# Reading a nanobody interface, one mutation at a time

The target is a pyridoxamine 5'-phosphate oxidase family protein from *Ruminococcus* sp. YH-rum2234, possibly one domain of a longer protein. The binder is a nanobody, a single antibody domain that usually grips its target with three loops, CDR1, CDR2 and CDR3. Every structure here is a model, and every change in binding is a computer's estimate from predicted interfaces, not a laboratory measurement.

Target sequence: MKEVYEFLKNCGTFYLATEENGQPHVRPFGAVCEFEGKLYIVTNNQKKVYRQMLKNGKVEICGMNNGKWIRVEGTVKEDLRREARVAMMENNTAALSSMYSVDDNLMTVLYFEGGTATIYSFTEEPKVIKM

Starting nanobody: QVQLVESGGGLVQSGDSLRLSCTASGRISDIIIIGWYRQAPGKRRELVADIDDRGYLYYADSVKGRFTISRDNTKDTVYLQMNSLKPEDTAVYYCNAVLESNRKQYWGKGTQVTVSS

A model of the two together, with the target as the first chain:
């Protein structure tokens, strides 16, 4: 888990793929945290991406850094606990504090419930990490 | 299983209002999201508005400020109040629900809304 988190953190921007009625949708994401041994992402409960993940939690992340890239595939679930939102905010204060507050009824965090991360390069065999 | 029945569609003039209703039956306590999609001829079906089991709302940008989704106290009926209708709102409107237990989507048969200029 820590390796996956550090890779995504170091990408700065990564891309989250979701699905709606068979159609894939992709957009940039920038914030990630590790909390209770799980990988967390953050969004706004009024955005289309949140509705898509609530309807179908199967997602994939892609991020590239220094000639390597990661694919993280799995199922996400919303964490309703305040402490999960606090962990996300504390780990990403600079990026998130102008957009959200932990009690704004807007900020929502989701975690990967299991899943698989694979780190690729042009020169080595892919490294598979079970989450 | 859930069954969804829409009503309230019709022919109206630009600027008019309509209220759509969707009545759900079956496993309604298992519904995690319920709302409305629409499809105009030759276009893809698009999400218009929905409400989740916690009361959080979503609206497409094209309808914000004009349409209001609500759900009755028994949670078996969802409404779409459509104000300031435009010819581009002309479509078949479909009720859609997702069950938590199987994450399967259920669809009504749709109701036609036609807005003349």
């Amino acid at each position: 888990m820590k390796e996956v988190y550090e890779f995504l953190k170091n990408c700065g921007t990564f891309y989250l793929a979701t699905e709606e009625n068979g159609q894939p949708h992709v957009r940039p994401f920038g914030a990630v945290c590790e909390f209770e041994g799980k990988l967390y992402i953050v969004t706004n409960n009024q955005k289309k991406v949140y509705r898509q993940m609530l309807k179908n939690g199967k997602v994939e992340i892609c991020g590239m850094n220094n000639g390597k890239w990661i694919r993280v595939e799995g199922t996400v679930k919303e964490d309703l606990r305040r402490e999960a939102r606090v962990a996300m905010m504390e780990n990403n204060t600079a990026a998130l504090s102008s957009m959200y507050s932990v009690d704004d009824n807007l900020m929502t965090v989701l975690y990967f419930e299991g899943g698989t991360a694979t780190i690729y390069s042009f020169t080595e065999e892919p490294k598979v990490i079970k989450m | 299983q859930v069954q969804l029945v829409e009503s309230g569609g019709g022919l109206v003039q630009s600027g008019d209002s309509l209220r759509l209703s969707c009545t759900a039956s079956g496993r309604i306590s298992d519904i995690i999201i319920i709302g409305w999609y629409r499809q105009a001829p030759g276009k893809r079906r698009e999400l218009v508005a929905d409400i989740d089991d916690r009361g959080y709302l979503y609206y497409a940008d094209s309808v914000k400020g004009r349409f209001t989704i609500s759900r009755d106290n028994t949670k078996d009926t969802v409404y779409l109040q459509m104000n300031s209708l435009k010819p581009e709102d002309t479509a078949v409107y479909y009720c859609n629900a997702v069950l938590e237990s199987n994450r399967k989507q259920y669809w009504g048969k749709g109701t036609q809304v036609t807005v003349s200029s």

Numbers simply count along each chain, so they differ from standard antibody numbering. Residues of the target are always called target residues; the rest belong to the nanobody.

The starting design sits on a helix of the target that displays positive charge (target Arg51 and Lys55) beside greasy target Leu54. In CDR2, Asp50 and Asp52 both form salt bridges with target Arg51, and Asp50 also pairs with target Lys55. Arg54 reaches target Glu78 on a neighboring strand, while Tyr56 and Tyr58 add broad contacts. Ile33 from CDR1 and Val98 from CDR3 lie against the helix. Arg103 and Gln105 in CDR3 add hydrogen bonds, as does Tyr37 from the framework.

Each trial changes the best design so far, called the parent. A mutant replaces it only if the model ranks it higher.

## Glutamine in place of Arg54

In CDR2, Arg54 hydrogen-bonds to target Tyr50, forms a salt bridge with target Glu78 and rests against target Leu80. What happens when glutamine, polar but uncharged, takes over?

The mutation is predicted to weaken binding plainly, and the parent stays. The model settles on no reliable arrangement for the mutant, so its new contacts can't be read. A likely reason is that glutamine has no positive charge to offer target Glu78.

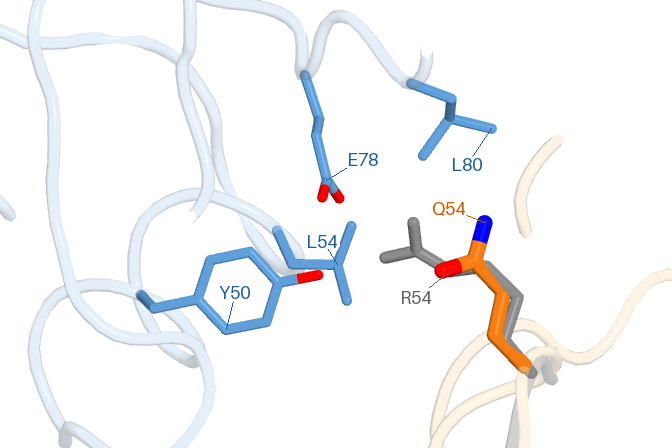
Glutamine in place of Arg54, laid onto the earlier design's pose, with target Tyr50, Leu54, Glu78 and Leu80; the old side chain is gray, the new one orange and the target's residues blue. In every panel, a dashed line is a polar contact in that particular model; the text counts only contacts that most of the models share.

## Threonine in place of Asp52

Asp52, also in CDR2, forms a salt bridge with target Arg51. Threonine is of similar size but carries no charge. Is the charge worth keeping?

The mutation is predicted to boost binding by a large margin, and it becomes the new parent. Thr52 only grazes target Tyr50, Arg51 and Leu54, while Asp50 now also lies against target Arg51. The contacts alone don't explain so large a gain. One possibility is that removing one of two acids that share target Arg51 eases the repulsion between them.

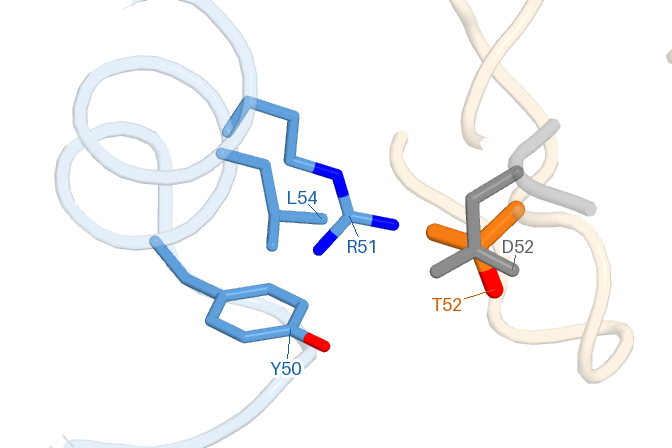
Threonine in place of Asp52, with target Tyr50, Arg51 and Leu54.

## Glutamine in place of Arg54, now beside Thr52

In the new parent, Arg54 keeps its salt bridge with target Glu78 and its contact with target Leu80, but no longer bonds to target Tyr50. Does the same swap fare differently in this setting?

It is again predicted to diminish binding, plainly, so the parent stands. Gln54 still rests on target Leu80 but loses the salt bridge, and Arg103 gains a hydrogen bond to the backbone of target Met53. The lost charge pairing probably costs more than the new bond returns.

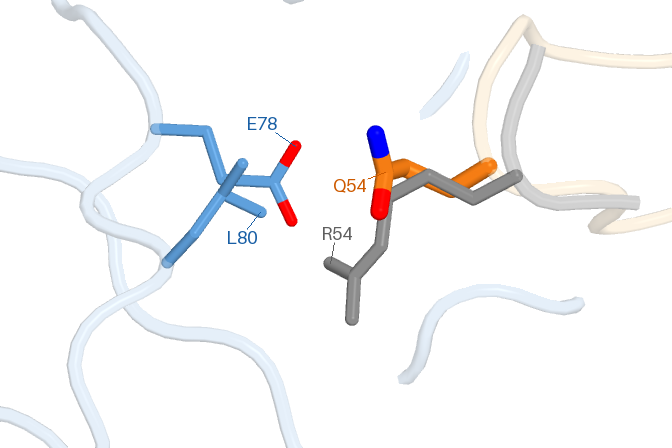
Glutamine in place of Arg54, with target Glu78 and Leu80.

## Phenylalanine in place of Leu57

Leu57, near the end of CDR2, touches the target through its own backbone, which hydrogen-bonds to target Arg51. How much does its side chain matter?

Predicted binding barely moves, and the parent is kept. Phe57 makes the same backbone bond, although Asp50 loses its salt bridge with target Lys55. Since the direct contact doesn't use the side chain, one greasy group may well serve much like another.

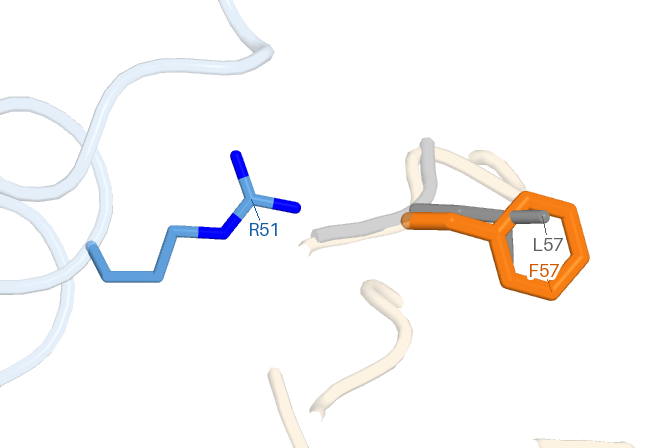
Phenylalanine in place of Leu57, with target Arg51.

## Tyrosine in place of Thr52, phenylalanine in place of Leu57, serine in place of Val98

Here three positions change together. Thr52 skims target Tyr50, Arg51 and Leu54; Leu57 gives its backbone bond to target Arg51; and Val98, in CDR3, lies against target Lys55. Can the interface absorb a bulky ring, a second ring and a small polar group at once?

The combination is predicted to weaken binding severely, and the parent remains. No trustworthy pose emerges. Phenylalanine at 57 made little difference alone, so suspicion falls on the other two mutations or on the combination, perhaps through the bulk of Tyr52 or the lost greasy surface of Val98.

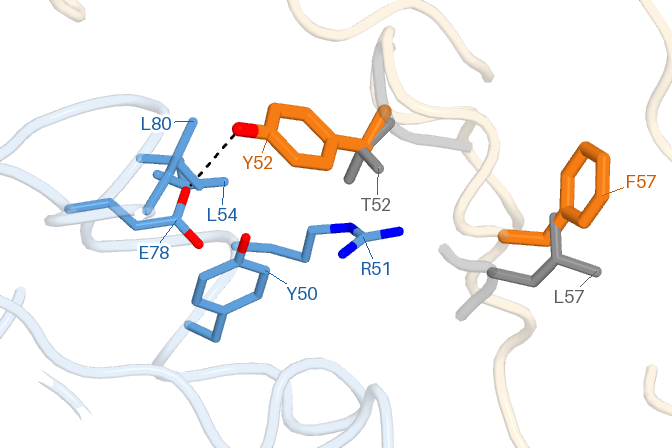
Tyrosine in place of Thr52 and phenylalanine in place of Leu57, with target Tyr50, Arg51, Leu54, Glu78 and Leu80.

## Glutamine in place of Asp50, serine in place of Thr52, glutamic acid in place of Tyr56

Asp50 lies against target Arg51 and forms salt bridges with it and with target Lys55. Thr52 makes only light contacts. Tyr56 covers target Asn45 and bonds through its backbone to target Arg51. What if the acid at 50 goes and a new one appears at 56?

Binding is predicted to diminish greatly, so the parent is unchanged. The mutant's placement is too uncertain to read. Losing the negative charge at 50 is a plausible cause, but this trial can't separate it from the other two mutations.

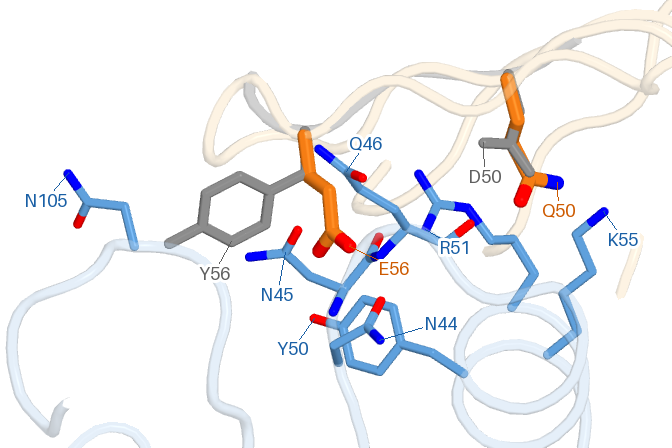
Glutamic acid in place of Tyr56 and glutamine in place of Asp50, laid onto the earlier design's pose, with target Asn44, Asn45, Gln46, Tyr50, Arg51, Lys55 and Asn105.

## Glutamine in place of Arg54, alanine in place of Ser101, arginine in place of Lys104

Arg54 still pairs with target Glu78 and touches target Leu80. Ser101 and Lys104, both in CDR3, have no lasting contact with the target. Could changes at these two quiet positions alter the effect of glutamine at 54?

The trio is predicted to weaken binding plainly, and the parent holds. Gln54 keeps target Leu80 but not the salt bridge, Arg103 again bonds to the backbone of target Met53, and positions 101 and 104 stay out of contact. The missing charge pair remains the simplest explanation.

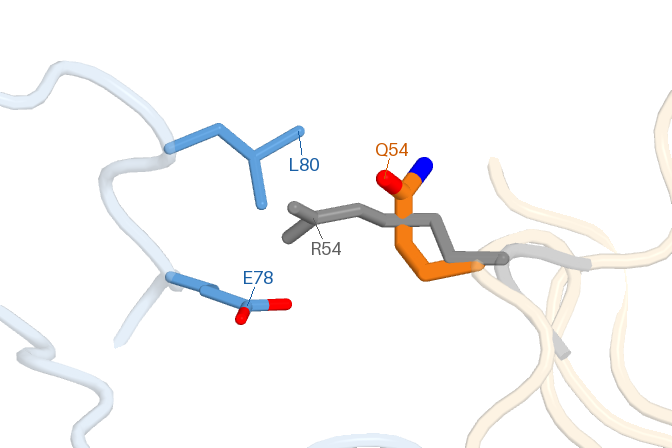
Glutamine in place of Arg54, with target Glu78 and Leu80.

## Glutamine in place of Arg54, aspartic acid in place of Gly55, arginine in place of Lys104

The parent's Arg54 has the same two partners, target Glu78 and Leu80, while Gly55 and Lys104 have no steady ones. Does an added acid at 55 change the picture?

This set, too, is predicted to diminish binding plainly, and the parent carries on. Gln54 retains only target Leu80, and neither Asp55 nor Arg104 finds a steady partner. Arg103 trades the backbone of target Leu54 for that of target Met53. Once more, the lost salt bridge is a reasonable suspect.

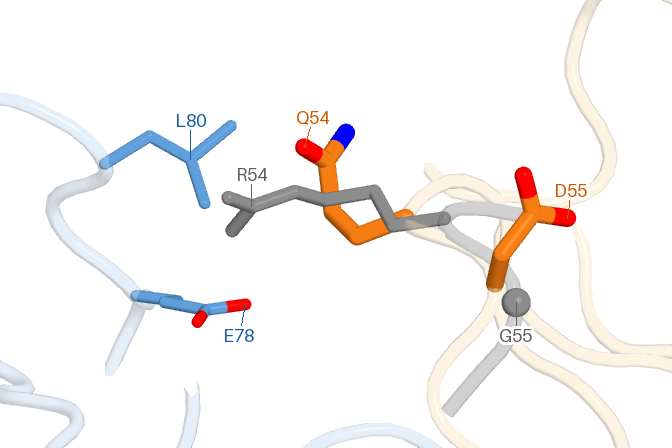
Glutamine in place of Arg54 and aspartic acid in place of Gly55, with target Glu78 and Leu80.

## Glutamine in place of Ile33, glutamic acid in place of Thr52, asparagine in place of Tyr56

Ile33 in CDR1 lies against target Arg51 and Lys55. Thr52 grazes the helix, and Tyr56 covers target Asn45 while its backbone bonds to target Arg51. Would more polar side chains suit this charged surface?

They are predicted to weaken binding severely, and the parent stays in place. The model offers no dependable pose. Swapping greasy Ile33 and broad Tyr56 for smaller or more polar groups may strip away useful packing, but the three effects can't be told apart.

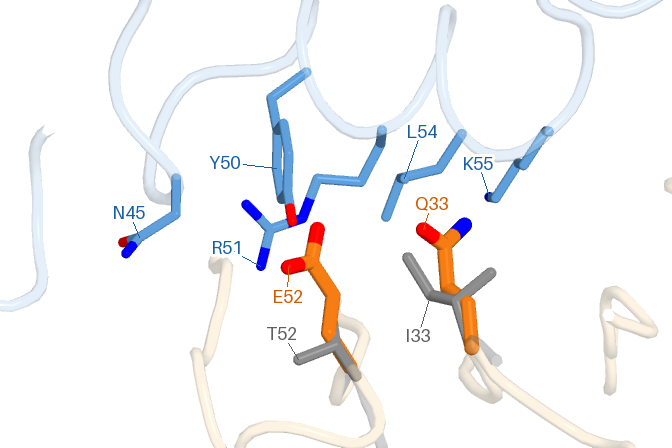
Glutamine in place of Ile33 and glutamic acid in place of Thr52, laid onto the earlier design's pose, with target Asn45, Tyr50, Arg51, Leu54 and Lys55.

## Histidine in place of Arg54

Arg54 is still tied to target Glu78 and resting on target Leu80. Histidine is smaller and mostly uncharged at neutral pH. Can it do both jobs?

It is predicted to diminish binding plainly, leaving the parent as it was. His54 holds on to target Leu80 but makes no salt bridge with target Glu78, which fits its weaker positive charge.

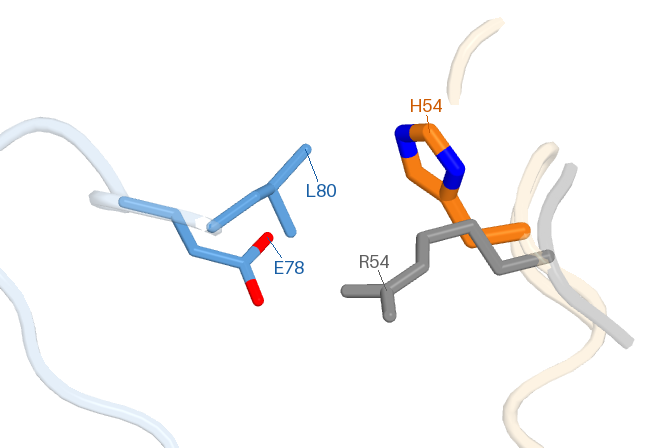
Histidine in place of Arg54, with target Glu78 and Leu80.

## Leucine in place of Ile32

Ile32 in CDR1 only brushes target Leu54. Leucine is equally greasy and the same size, but branches differently. Does the shape matter?

Hardly: predicted binding stays about level, and the parent is retained. Leu32 settles more firmly against target Leu54 and Tyr58 gains contact with target Lys47, but Asp50 loses its salt bridge with target Lys55. These gains and losses may roughly cancel.

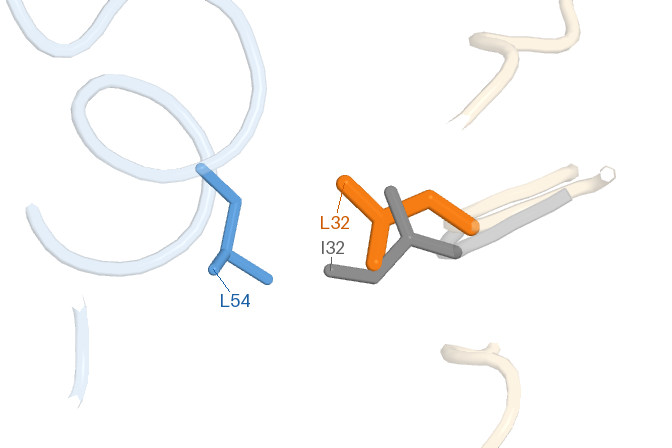
Leucine in place of Ile32, with target Leu54.

## Asparagine in place of Ile32, glycine in place of Asn96, histidine in place of Arg103

Ile32 brushes target Leu54, and Asn96 in CDR3 lightly touches target Lys55. The side chain of Arg103 hydrogen-bonds to the backbone of target Leu54. What follows when all three change?

Binding is predicted to weaken greatly, so the parent endures. No pose is reliable enough to show new contacts. Polar Asn32 is a poor match for greasy target Leu54, but any of the three mutations could be responsible.

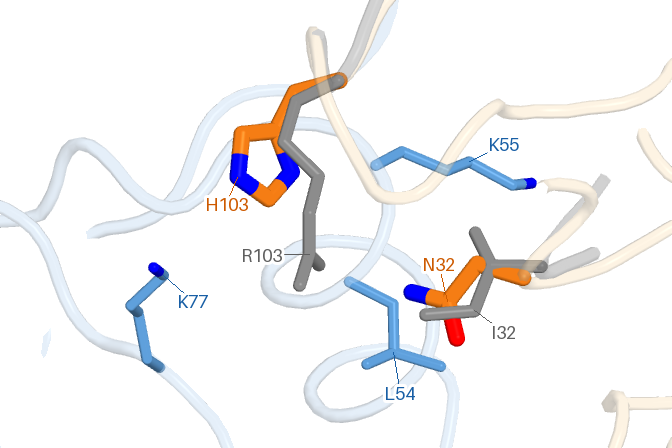
Histidine in place of Arg103 and asparagine in place of Ile32, with target Leu54, Lys55 and Lys77.

## Glutamine in place of Arg54, aspartic acid in place of Gly55, lysine in place of Glu100

Arg54 holds target Glu78 and Leu80. Gly55 and Glu100, the latter in CDR3, have no steady contact. How does glutamine at 54 fare in this company?

The set is predicted to strengthen binding plainly, and all three mutations enter the new parent. Gln54 keeps target Leu80 without the salt bridge, Ile33 now reaches target Leu54, and Arg103 bonds to the backbone of target Val76 instead of target Leu54. Asp55 and Lys100 touch nothing steadily. The contacts don't show which mutation helps, or whether they must act together.

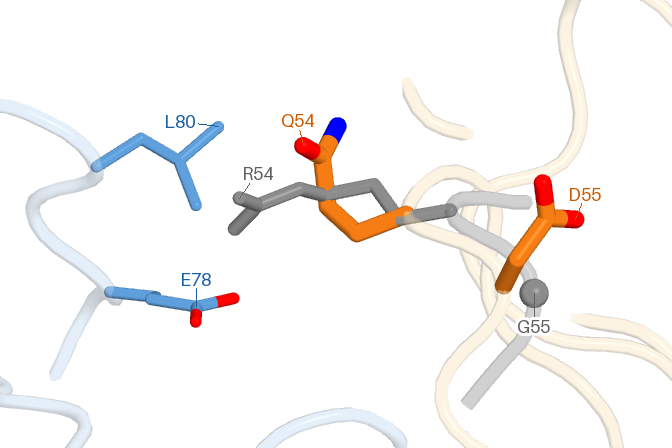
Glutamine in place of Arg54 and aspartic acid in place of Gly55, with target Glu78 and Leu80.

## Proline in place of Asp50, aspartic acid in place of Asn96, alanine in place of Val98

Asp50 pairs with target Arg51 and Lys55, Asn96 lightly touches target Lys55, and Val98 lies against that same lysine. Can an acid at 96 stand in for the one at 50?

The trio is predicted to diminish binding severely, and the parent is not replaced. The mutant's pose is unreliable. Uncharged, rigid proline at 50 may be to blame, though the smaller Ala98 or the new Asp96 could also contribute.

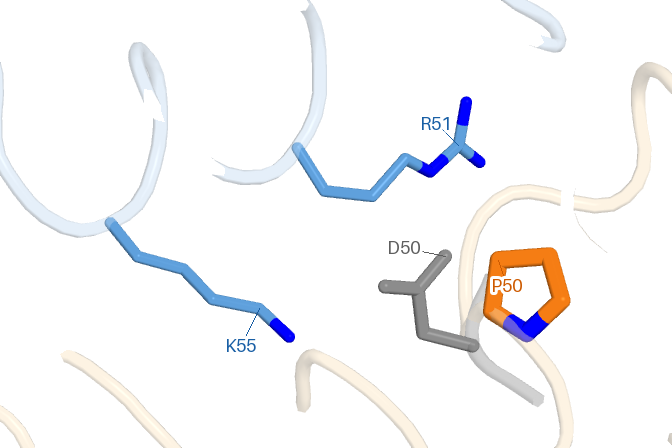
Proline in place of Asp50, laid onto the earlier design's pose, with target Arg51 and Lys55.

## Alanine in place of Asn96

Now Asn96 changes alone. It has only its light touch on target Lys55. Can so modest a contact matter?

The mutation is predicted to weaken binding greatly, and the parent remains. Ala96 has no steady contact, Gln105 leaves target Lys55, and Trp107 leaves target Asn21. Arg103 returns to the backbone of target Leu54 and gives up that of target Val76. Alanine lacks asparagine's polar group, which may help hold CDR3 in place, but the direct contact alone doesn't explain the size of the loss.

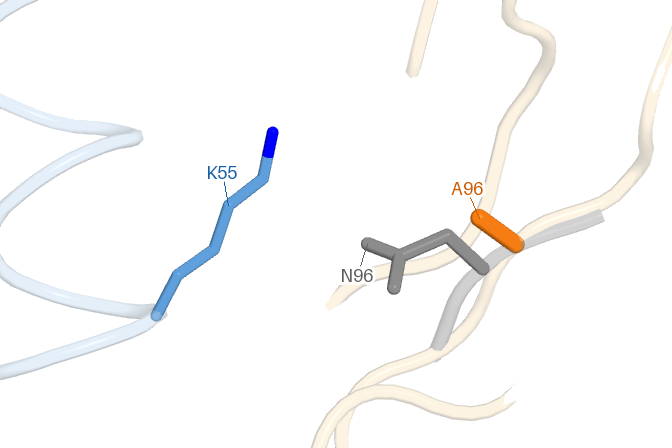
Alanine in place of Asn96, with target Lys55.

## Threonine in place of Asp50, isoleucine in place of Gln54, glutamine in place of Arg103

Asp50 keeps its two salt bridges, Gln54 rests on target Leu80, and the side chain of Arg103 bonds to the backbones of target Met53 and Val76. Does the interface survive without these three?

It is predicted to bind far more weakly, and the parent goes on unchanged. The model gives no firm pose. Loss of the charge at 50 is a likely contributor, but the shares of the other two mutations remain unknown.

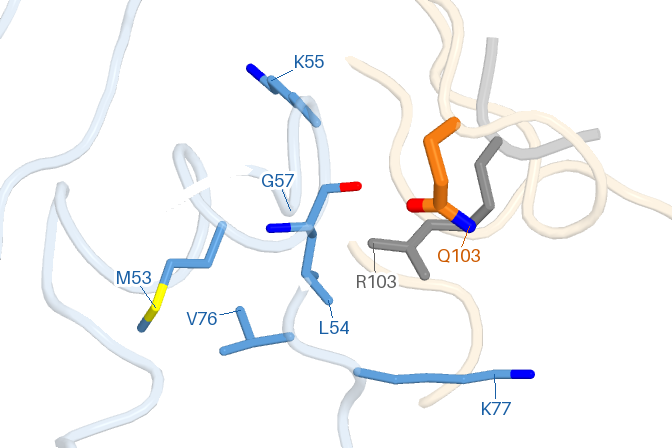
Glutamine in place of Arg103, laid onto the earlier design's pose, with target Met53, Leu54, Lys55, Gly57, Val76 and Lys77.

## Asparagine in place of Asp50

Asparagine is nearly the same size as aspartic acid but has no charge. With Asp50 bridging target Arg51 and Lys55, is shape enough?

The single mutation is predicted to diminish binding severely, and the parent stands. No reliable pose forms. Because size hardly changes, the missing negative charge is the likeliest reason.

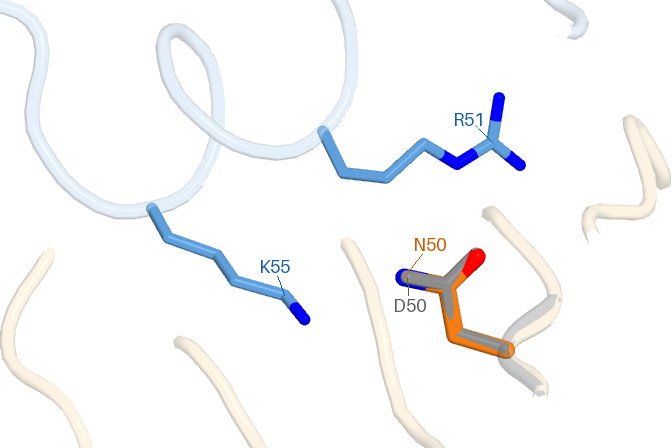
Asparagine in place of Asp50, laid onto the earlier design's pose, with target Arg51 and Lys55.

## The best design and what this target wants

The best design carries Thr52, Gln54, Asp55 and Lys100, and is predicted to bind far more strongly than the starting one.

Final nanobody: QVQLVESGGGLVQSGDSLRLSCTASGRISDIIIIGWYRQAPGKRRELVADITDQDYLYYADSVKGRFTISRDNTKDTVYLQMNSLKPEDTAVYYCNAVLKSNRKQYWGKGTQVTVSS

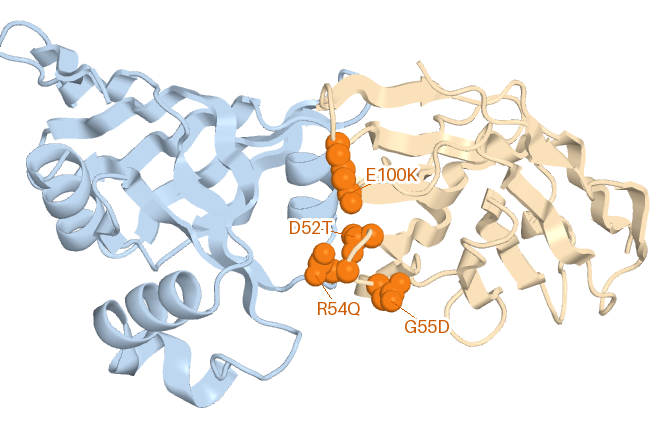
The whole final complex, with the target pale blue, the nanobody pale orange and the side chains that differ from the start as orange spheres.

The predictions favor, above all, an acid at position 50, facing target Arg51 and Lys55. Asparagine ranks far lower there on its own, and glutamine, proline and threonine do so in combinations. More acid is not better, though: at 52, uncharged threonine outranks aspartic acid. Serine, tyrosine and glutamic acid at 52 appear only in losing groups, so their own effects are unknown.

Asn96 also deserves keeping, since alanine alone is predicted to be costly despite the light contact it replaces. Greasy side chains suit 32 and 33, near target Leu54. Leucine ranks about level with isoleucine at 32, while polar replacements at either position were tried only within losing groups.

Position 54 depends on its surroundings. Arginine, paired with target Glu78, outranks glutamine and histidine in single swaps, yet glutamine belongs to the best design alongside Asp55 and Lys100. Contact with target Leu80 persists in both settings.

Tyr56, Val98 and Arg103 are sensibly kept for their broad, greasy and hydrogen-bonding contacts, though no trial tests them alone. Position 57 tolerates leucine or phenylalanine. Tyr37, Tyr58, Gln105 and Trp107 also touch the target but were never changed, so their importance is open.

What the predictions advise against is removing the charge at 50, trimming Asn96, or assuming that a mutation will behave the same way in new company.